# Shaping a Minibinder for a Bacillota N-acetyltransferase

The starting design is a helical minibinder of 71 residues, modelled with a loop and two helices lying against an N-acetyltransferase from Bacillota.

Target sequence: MNHTVHIRSVKPGDAPQLAHIQTESWKAAFREIIPAGILSEYTDPEPVTRMYEHLLTHGSAHGYILELDGAPHGIAWWDAAREPDMAGTAELICIHSLSAHWHQGYGKLLLEKVLRDVKSAGYPSILLWVFDANLPAIRFYQSLGFTASGRKRPSFGSVEEMYTKAL

Starting design: MTDEEKRKEIRRLIRKKKELIDGGLKIFWLLGEIDERKVQRSKDLEKLIKELKIDLKFFEEEAERKRKKEQ

This is the structural model for those sequences.
């Protein structure tokens, strides 16, 4: 890797950066997956910034920023699984990065940090949801030991499948 | 309030929050609902009620912003 990589916990004041990375990543990654009207609504940075302001002050989820040469590049969030029937597992709620440096291994570094922290917190497993049509993301998760569960849900006008990994 | 009354209030607040999310605020999916098992395991039900009311206020304010934007 040709950049200085730094992964840190989110902190108060990060909301604009978190919102920017999420909304730009969604536009780049989901343009062919999420219907355009829905995508436009969900990539408005103002409400997403307010969501992150609230999360940073009142939330219990675990958030990260990956920086390249001091510039924010990627984000990830995890918490205890939100699904009622998955008590005792963790959930990777999201992992997003700016498209400029995709395929350079930074997503792997970020996810590996998350997996280590989830295991250290005492979780024996982790789940995530990924769009059926997001083949690059699926290949990425499979390369890190995630496997398809076969469980699907409607999501954002498309379909997601649950993937799981033993830790 | 008794612990049972507190748990009923917690479930009511969770349901109201879920209704707002499902009713058009899914953009805030990271702020999702609290697991019912977490509610039963909580040692401080008063604190949980206070936290849920703070969350619900956020969702109510966002619902109002959305209504104004649509007018």
């Amino acid at each position: 890797m040709n950049h200085t990589v730094h992964i840190r916990s989110v902190k108060p004041g990060d909301a604009p950066q978190l919102a920017h990375i999420q909304t730009e990543s969604w536009k780049a990654a989901f343009r062919e997956i999420i219907p355009a009207g829905i995508l436009s609504e969900y990539t408005d940075p103002e409400p997403v910034t307010r969501m992150y302001e609230h999360l940073l002050t009142h939330g219990s989820a675990h958030g990260y920023i990956l920086e390249l040469d001091g510039a924010p590049h990627g984000i990830a969030w995890w918490d205890a699984a939100r699904e009622p029937d998955m008590a005792g597992t963790a959930e990777l709620i999201c992992i997003h990065s700016l498209s400029a440096h995709w395929h350079q291994g930074y997503g792997k570094l970020l996810l590996e940090k998350v997996l280590r922290d989830v295991k250290s917190a005492g979780y024996p497993s982790i789940l995530l949801w990924v769009f059926d049509a997001n083949l690059p993301a699926i290949r990425f998760y499979q390369s890190l030991g995630f496997t398809a569960s076969g469980r699907k849900r409607p999501s954002f006008g498309s379909v997601e499948e649950m993937y799981t990994k033993a830790l | 309030m008794t612990d049972e009354e507190k748990r009923k209030e917690i479930r009511r607040l969770i349901r109201k929050k879920k209704e707002l999310i499902d009713g058009g605020l899914k953009i805030f999916w990271l702020l999702g609902e609290i697991d019912e098992r977490k509610v039963q395991r909580s040692k401080d039900l008063e604190k949980l009620i206070k936290e849920l009311k703070i969350d619900l206020k956020f969702f109510e304010e966002e619902a109002e912003r959305k209504r104004k934007k649509e007018q």

In the binder's loop, Ile27 and Phe28 cover the target's surface around Pro47. Helix 2 continues this greasy stretch with Trp29, Leu30 and Leu31, while helix 3 runs past the target's His58, His54, Arg50 and Asp44.

All structures and outcomes here are computed predictions, plausible but untested by experiment. Each round changes one binder residue in the best design so far.

## Round 1: Ile27→Asn

Problem: What happens when Ile27→Asn puts a small amide in the binder's loop?

Solution: The variant ranks far worse than the start. Isoleucine nestles against the target's Tyr42, Pro47 and Val48, whereas the asparagine version cannot be placed reliably. A polar group probably suits this hydrophobic patch poorly.

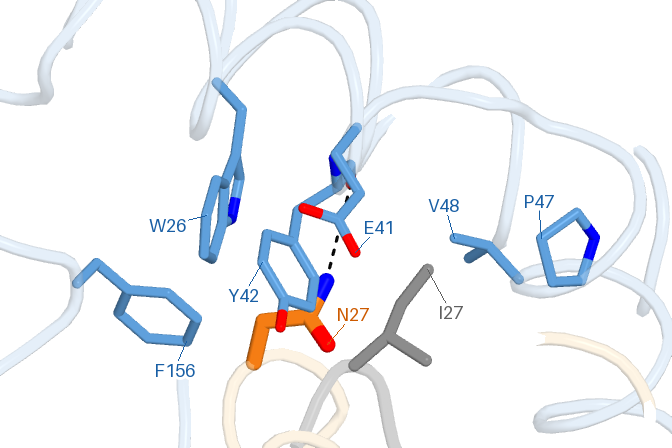
Ile27→Asn, with the old side chain gray, the new one orange, and target residues including Tyr42, Pro47 and Val48 blue. The close-ups each come from a single predicted structure, whose polar contacts are dashed; the text follows the consensus of the predictions, so the two can differ.

## Round 2: Ile27→Lys

Problem: How does a longer, charged side chain fare with Ile27→Lys?

Solution: The calculation strongly disfavors it and finds no dependable binding arrangement. Lysine has a hydrocarbon stem, but its charged tip is likely costly to bury where isoleucine sits.

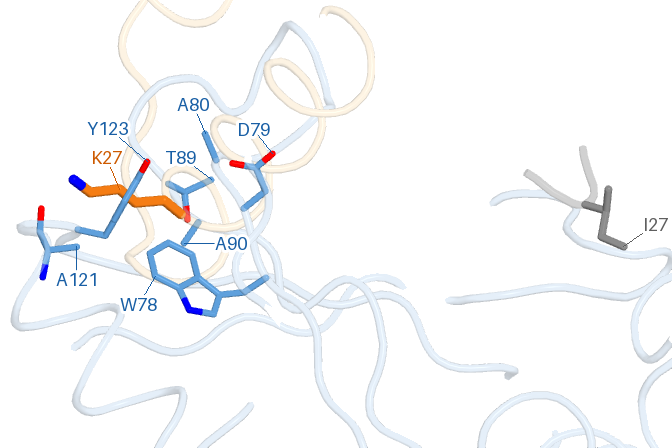
Ile27→Lys laid onto the earlier pose, with target residues including Trp78, Asp79 and Tyr123.

## Round 3: Phe58→His

Problem: What does exchanging rings on helix 3 through Phe58→His do?

Solution: The modelled interface deteriorates sharply. Phenylalanine rests against the target's Arg50 and His54, and with histidine the binder's position becomes uncertain. The smaller, more polar ring may cover that surface less well.

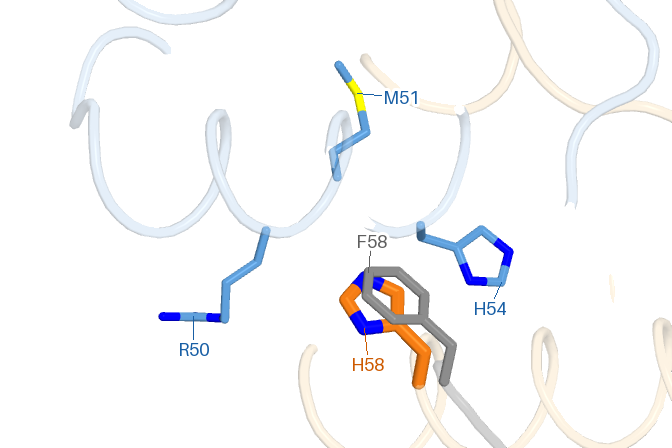
Phe58→His beside the target's Arg50, Met51 and His54.

## Round 4: Arg65→Tyr

Problem: Further along helix 3, how does Arg65→Tyr compare?

Solution: It ranks far worse. The binder's arginine lies against the target's Arg50, positive charge beside positive charge. Tyrosine removes that apparent conflict, yet yields no convincing complex. The contacts do not explain why.

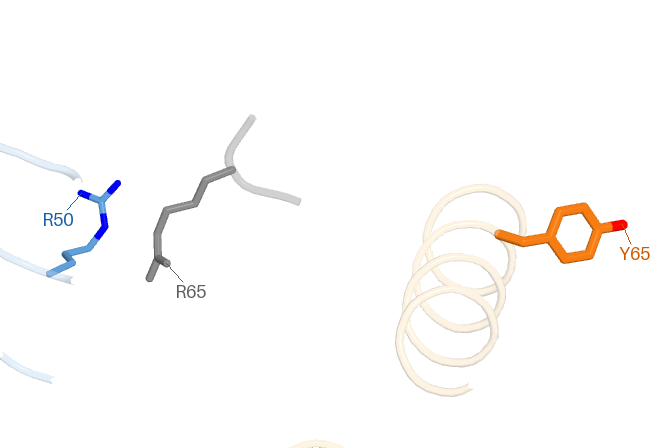
Arg65→Tyr laid onto the earlier pose, with the target's Arg50.

## Round 5: Gly24→Arg

Problem: What follows when Gly24→Arg adds a side chain to the loop?

Solution: The design ranks worse. Glycine only grazes the target's Glu41, while arginine forms a salt bridge with it and meets the target's Tyr42 through packing and a backbone hydrogen bond. However, the binder shifts: its Ile27 and Phe28 leave target Pro47, and its Trp29 leaves target Trp26. Those losses seem to outweigh the gains.

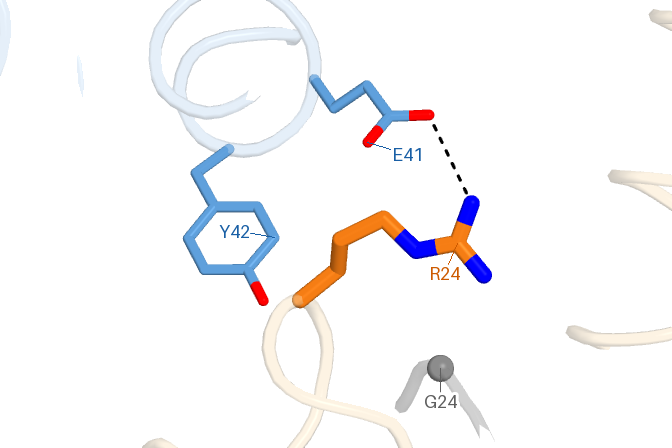
Gly24→Arg with the target's Glu41 and Tyr42, the old binder laid onto the new pose.

## Round 6: Trp29→Asn

Problem: How does helix 2 respond to Trp29→Asn?

Solution: The change is heavily disfavored. Tryptophan touches the target's Trp26, Ile93 and Phe156 and makes a backbone hydrogen bond with its Arg82. Asparagine is probably too small and polar to span that nonpolar surface, and the model cannot dock the variant with confidence.

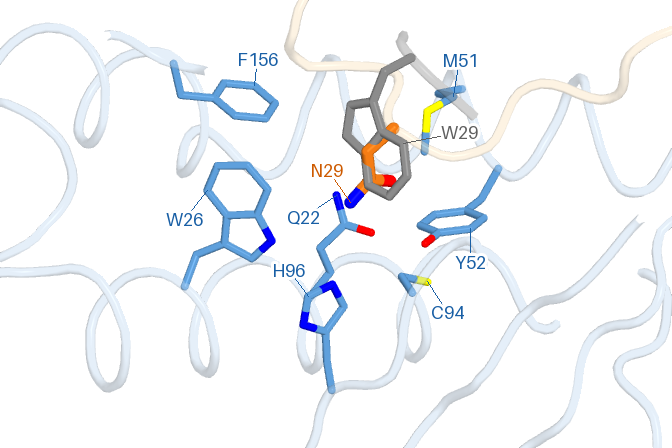
Trp29→Asn among target residues including Trp26, Cys94 and Phe156.

## Round 7: Ile27→Gln

Problem: Where does Ile27→Gln, a longer amide than asparagine, rank?

Solution: Far worse than the starting design. No trustworthy placement replaces isoleucine's fit against the target's Tyr42, Pro47 and Val48, suggesting that extra reach cannot offset polarity.

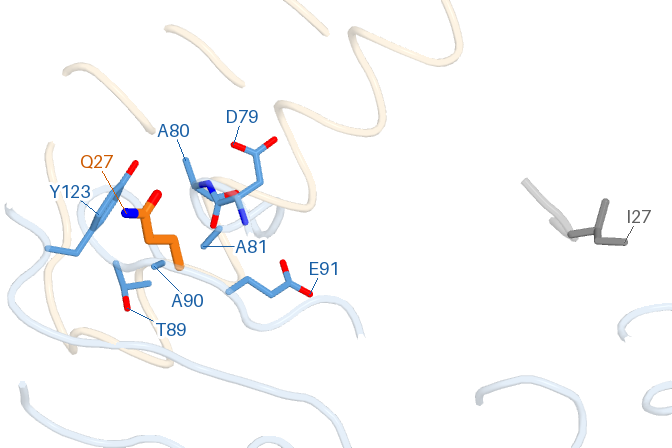
Ile27→Gln laid onto the earlier pose, with target residues including Asp79, Glu91 and Tyr123.

## Round 8: Phe58→Leu

Problem: What comes of Phe58→Leu, which keeps the position hydrophobic?

Solution: The calculation disfavors it by a wide margin, leaving the binding geometry unresolved. Leucine lacks the flat face that phenylalanine presents to the target's Arg50 and His54, so shape appears to matter too.

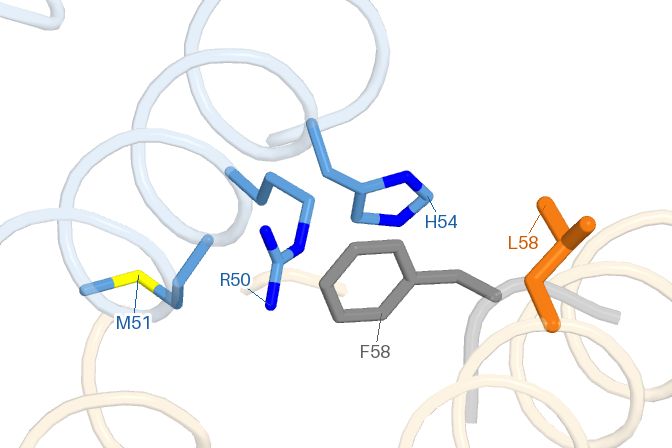
Phe58→Leu beside the target's Arg50, Met51 and His54.

## Round 9: Ile27→Phe

Problem: How does the loop take a larger nonpolar residue, Ile27→Phe?

Solution: It ranks worse, though less severely than the polar replacements. The ring keeps the target's Val48 and reaches its Met51 but gives up Tyr42 and Pro47. Binder Phe58 also gains target Met51, while binder Phe28 loses target Pro47. The patch seems better matched to compact isoleucine.

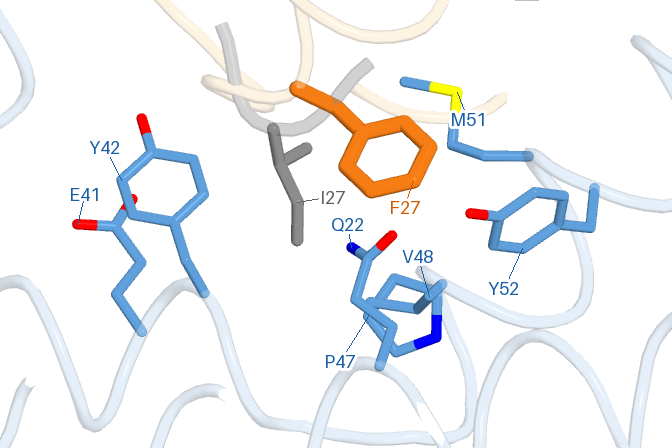
Ile27→Phe with target residues including Tyr42, Pro47, Val48 and Met51.

## Round 10: Gly24→His

Problem: What is the effect of Gly24→His in the loop?

Solution: The modelled interface deteriorates. Histidine leans on the target's Tyr42, and the binder moves, bringing its Phe58 and Phe59 onto target Met51. Meanwhile, binder Ile27 loses target Pro47, and binder Trp29 loses target Trp26 and Phe156. As with arginine, bulk here appears to unseat the nearby hydrophobic residues.

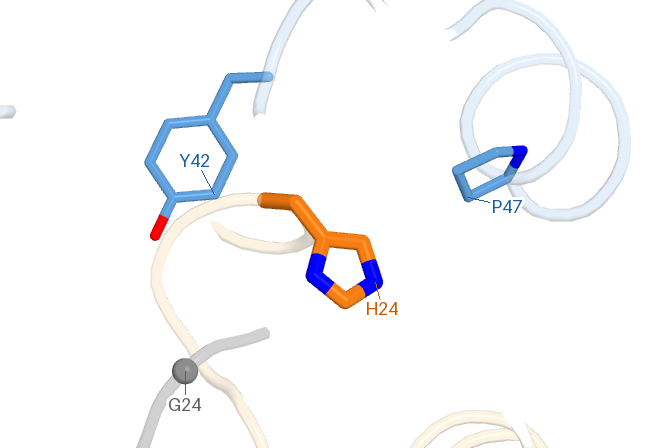
Gly24→His with the target's Tyr42 and Pro47, the old binder laid onto the new pose.

## Round 11: Phe58→Arg

Problem: How does Phe58→Arg, with its flat, charged tip, compare?

Solution: It ranks much worse, with no well-defined complex. Arginine would bring positive charge to where phenylalanine meets the target's Arg50, a plausible source of repulsion.

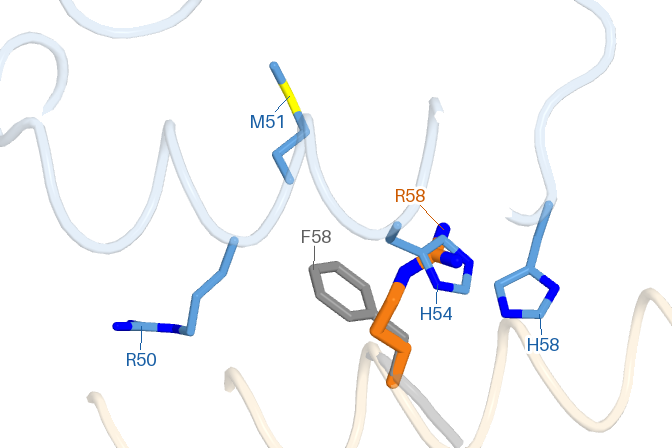
Phe58→Arg laid onto the earlier pose, with the target's Arg50, Met51, His54 and His58.

## Round 12: Arg65→Glu

Problem: What does reversing a charge with Arg65→Glu do?

Solution: The calculation strongly disfavors the reversal. Glutamate could in principle pair with the target's Arg50, but no reliable placement emerges. As with tyrosine, the preference for arginine goes unexplained.

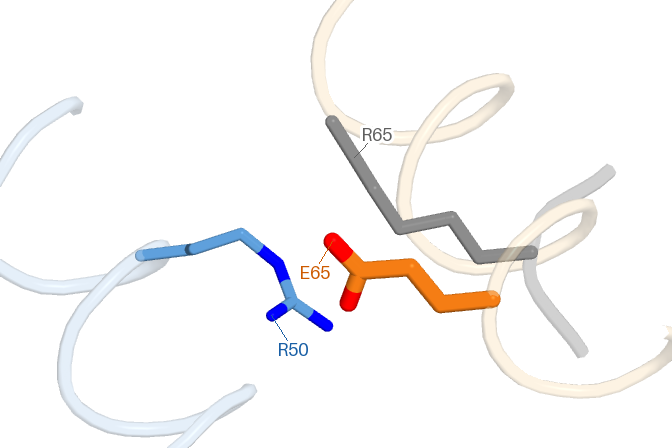
Arg65→Glu laid onto the earlier pose, with the target's Arg50.

## Round 13: Glu62→Tyr

Problem: How does Glu62→Tyr on helix 3 affect the design?

Solution: The modelled interface deteriorates greatly. Glutamate's salt bridge to the target's Arg50 gives way to a tyrosine contact with its Pro47. The binder shifts and picks up contacts with the target's Tyr42, Leu55 and Arg82, but its Trp29 and Leu30 lose target Ile93, and Leu30 also loses target Tyr52. The original bridge may help hold the binder in register.

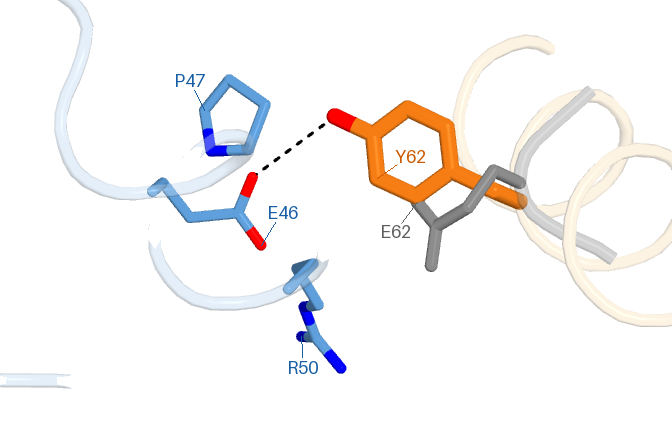
Glu62→Tyr with the target's Glu46, Pro47 and Arg50, the old binder laid onto the new pose.

## Round 14: Lys26→Gly

Problem: What happens when Lys26→Gly removes a loop side chain?

Solution: The variant ranks far better and replaces the start as the best design so far. Lysine presses against the target's Tyr42, which glycine merely brushes. The binder resettles with its Ile34 against target Leu55 and Ala61, although its Glu33 approaches the like-charged target Glu91. A smaller, more flexible residue may let helix 2 seat more fully.

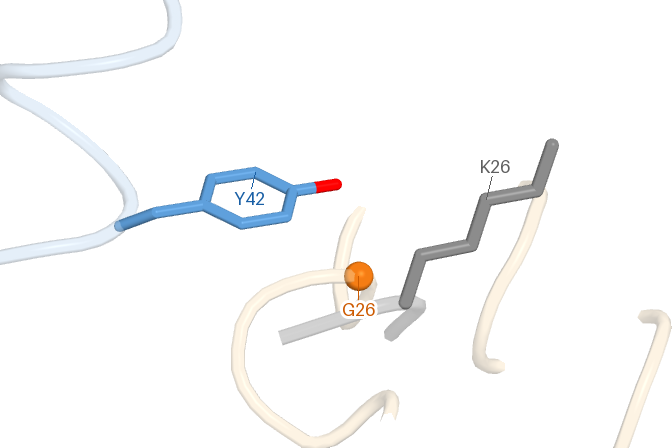
Lys26→Gly beside the target's Tyr42.

## Round 15: Ile27→Pro

Problem: With Gly26 carried forward, how does Ile27→Pro fare?

Solution: It is strongly disfavored. Isoleucine still covers the target's Tyr42, Pro47 and Val48 in the best design so far, but proline leaves the docking in doubt. Its ring probably restricts the loop while offering less reach.

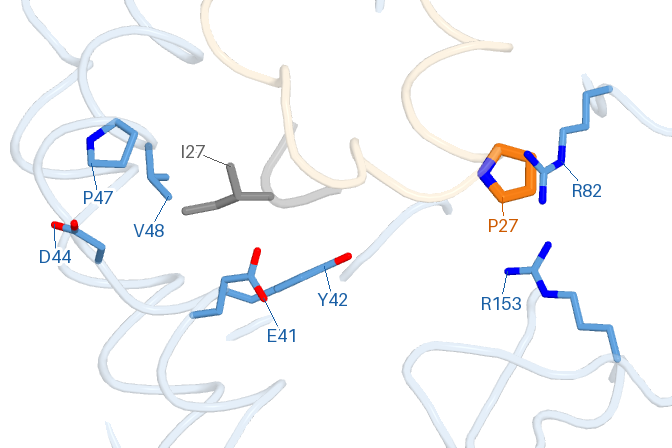
Ile27→Pro laid onto the earlier pose, with target residues including Tyr42, Pro47 and Val48.

## Round 16: Leu30→Ala

Problem: What does shortening a helix 2 side chain with Leu30→Ala bring?

Solution: A far worse ranking. Leucine sits against the target's Met51, Tyr52 and Leu55, while alanine only skims its Arg82. As the binder shifts, its Trp29 gains target Cys94, but its Ile34 loses target Leu55 and Ala61. Alanine likely leaves hydrophobic space unfilled.

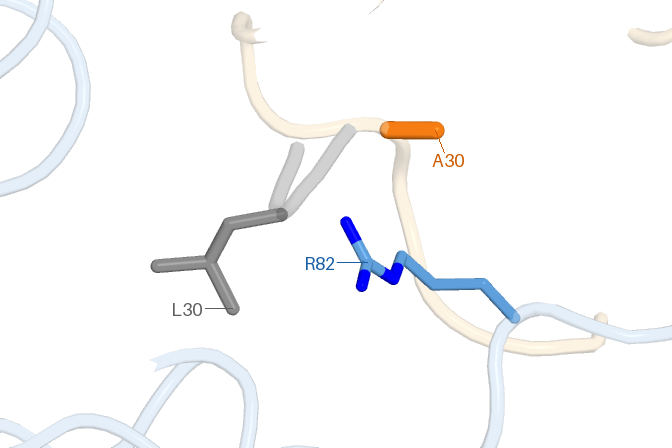
Leu30→Ala with the target's Arg82, the old binder laid onto the new pose.

## Round 17: Lys17→Ile

Problem: How does Lys17→Ile on helix 1 compare?

Solution: The calculation favors it, and it joins Gly26 in the best design so far. Neither side chain contacts the target consistently. Elsewhere, binder Leu30 gains target Trp77 and binder Arg41 gains target Asp79, while some helix 2 contacts with the target's Leu55 and Ile93 disappear. An effect on the binder's own fold is possible, but the contacts do not settle it.

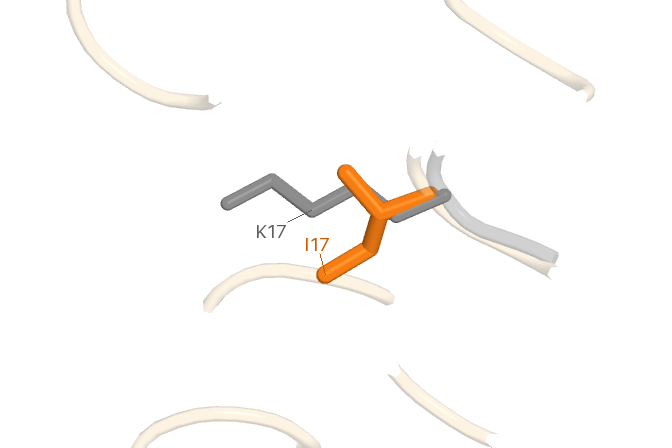
Lys17→Ile, with no target residue close enough to draw.

## Round 18: Asp35→Ile

Problem: What results from Asp35→Ile on helix 2?

Solution: The design ranks better, and the change is kept. This position has no lasting target contact before or after. Binder Lys69 regains a salt bridge to target Asp44, while binder Arg41 loses packing against target Asp79 and Ala80. The benefit may be indirect, since isoleucine generally suits the middle of a helix better than aspartate.

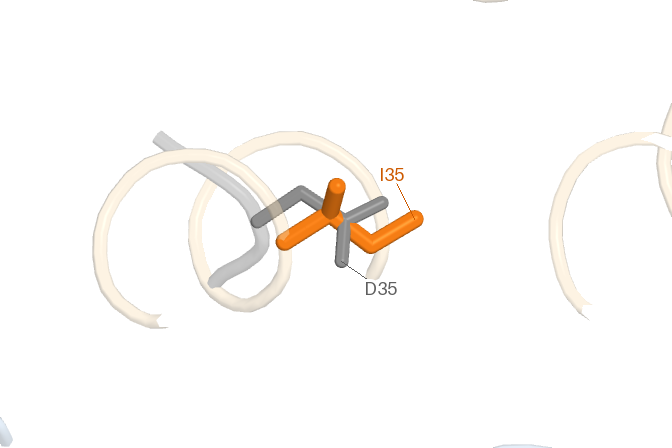
Asp35→Ile, with no target residue near enough to show.

## What this target wants from a binder

The overall best design carries Lys17→Ile/Lys26→Gly/Asp35→Ile. It ranks far better than the start, and its interface is predicted with confidence.

Final design: MTDEEKRKEIRRLIRKIKELIDGGLGIFWLLGEIIERKVQRSKDLEKLIKELKIDLKFFEEEAERKRKKEQ

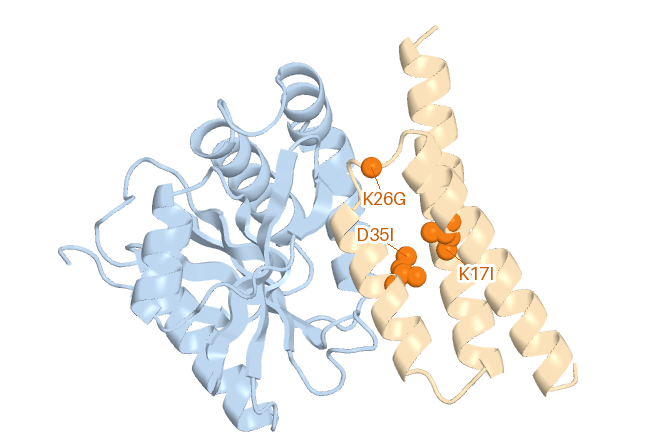
The whole final complex, with the target pale blue, the binder pale orange and side chains that differ from the start as orange spheres.

The predictions favor a hydrophobic center running from the binder's loop into helix 2. Branched Ile27 fits the target's Tyr42, Pro47 and Val48, broad Trp29 spans the target's Trp26, Ile93 and Phe156, and Leu30 fills the space by the target's Met51 and Tyr52. The binder's Phe28, Leu31 and Ile34 extend this surface, though they are not varied here. Glycine is preferred at binder positions 24 and 26, and isoleucine at positions 17 and 35, which make no steady contact.

On helix 3, the calculation favors the nonpolar ring of Phe58 against the target's Arg50 and His54, with acidic Glu62 pairing with that arginine. The final model also has salt bridges from binder Glu33 and Glu36 to target Arg82, and from binder Arg37 and Arg41 to target Glu91 and Asp79, respectively. Their individual worth is untested.

The predictions argue against polar residues, proline or phenylalanine at binder position 27, added bulk at 24, smaller side chains at 29 and 30, and the replacements tried at 58 and 62. They also favor keeping the binder's Arg65 over tyrosine or glutamate, despite the like charge beside it.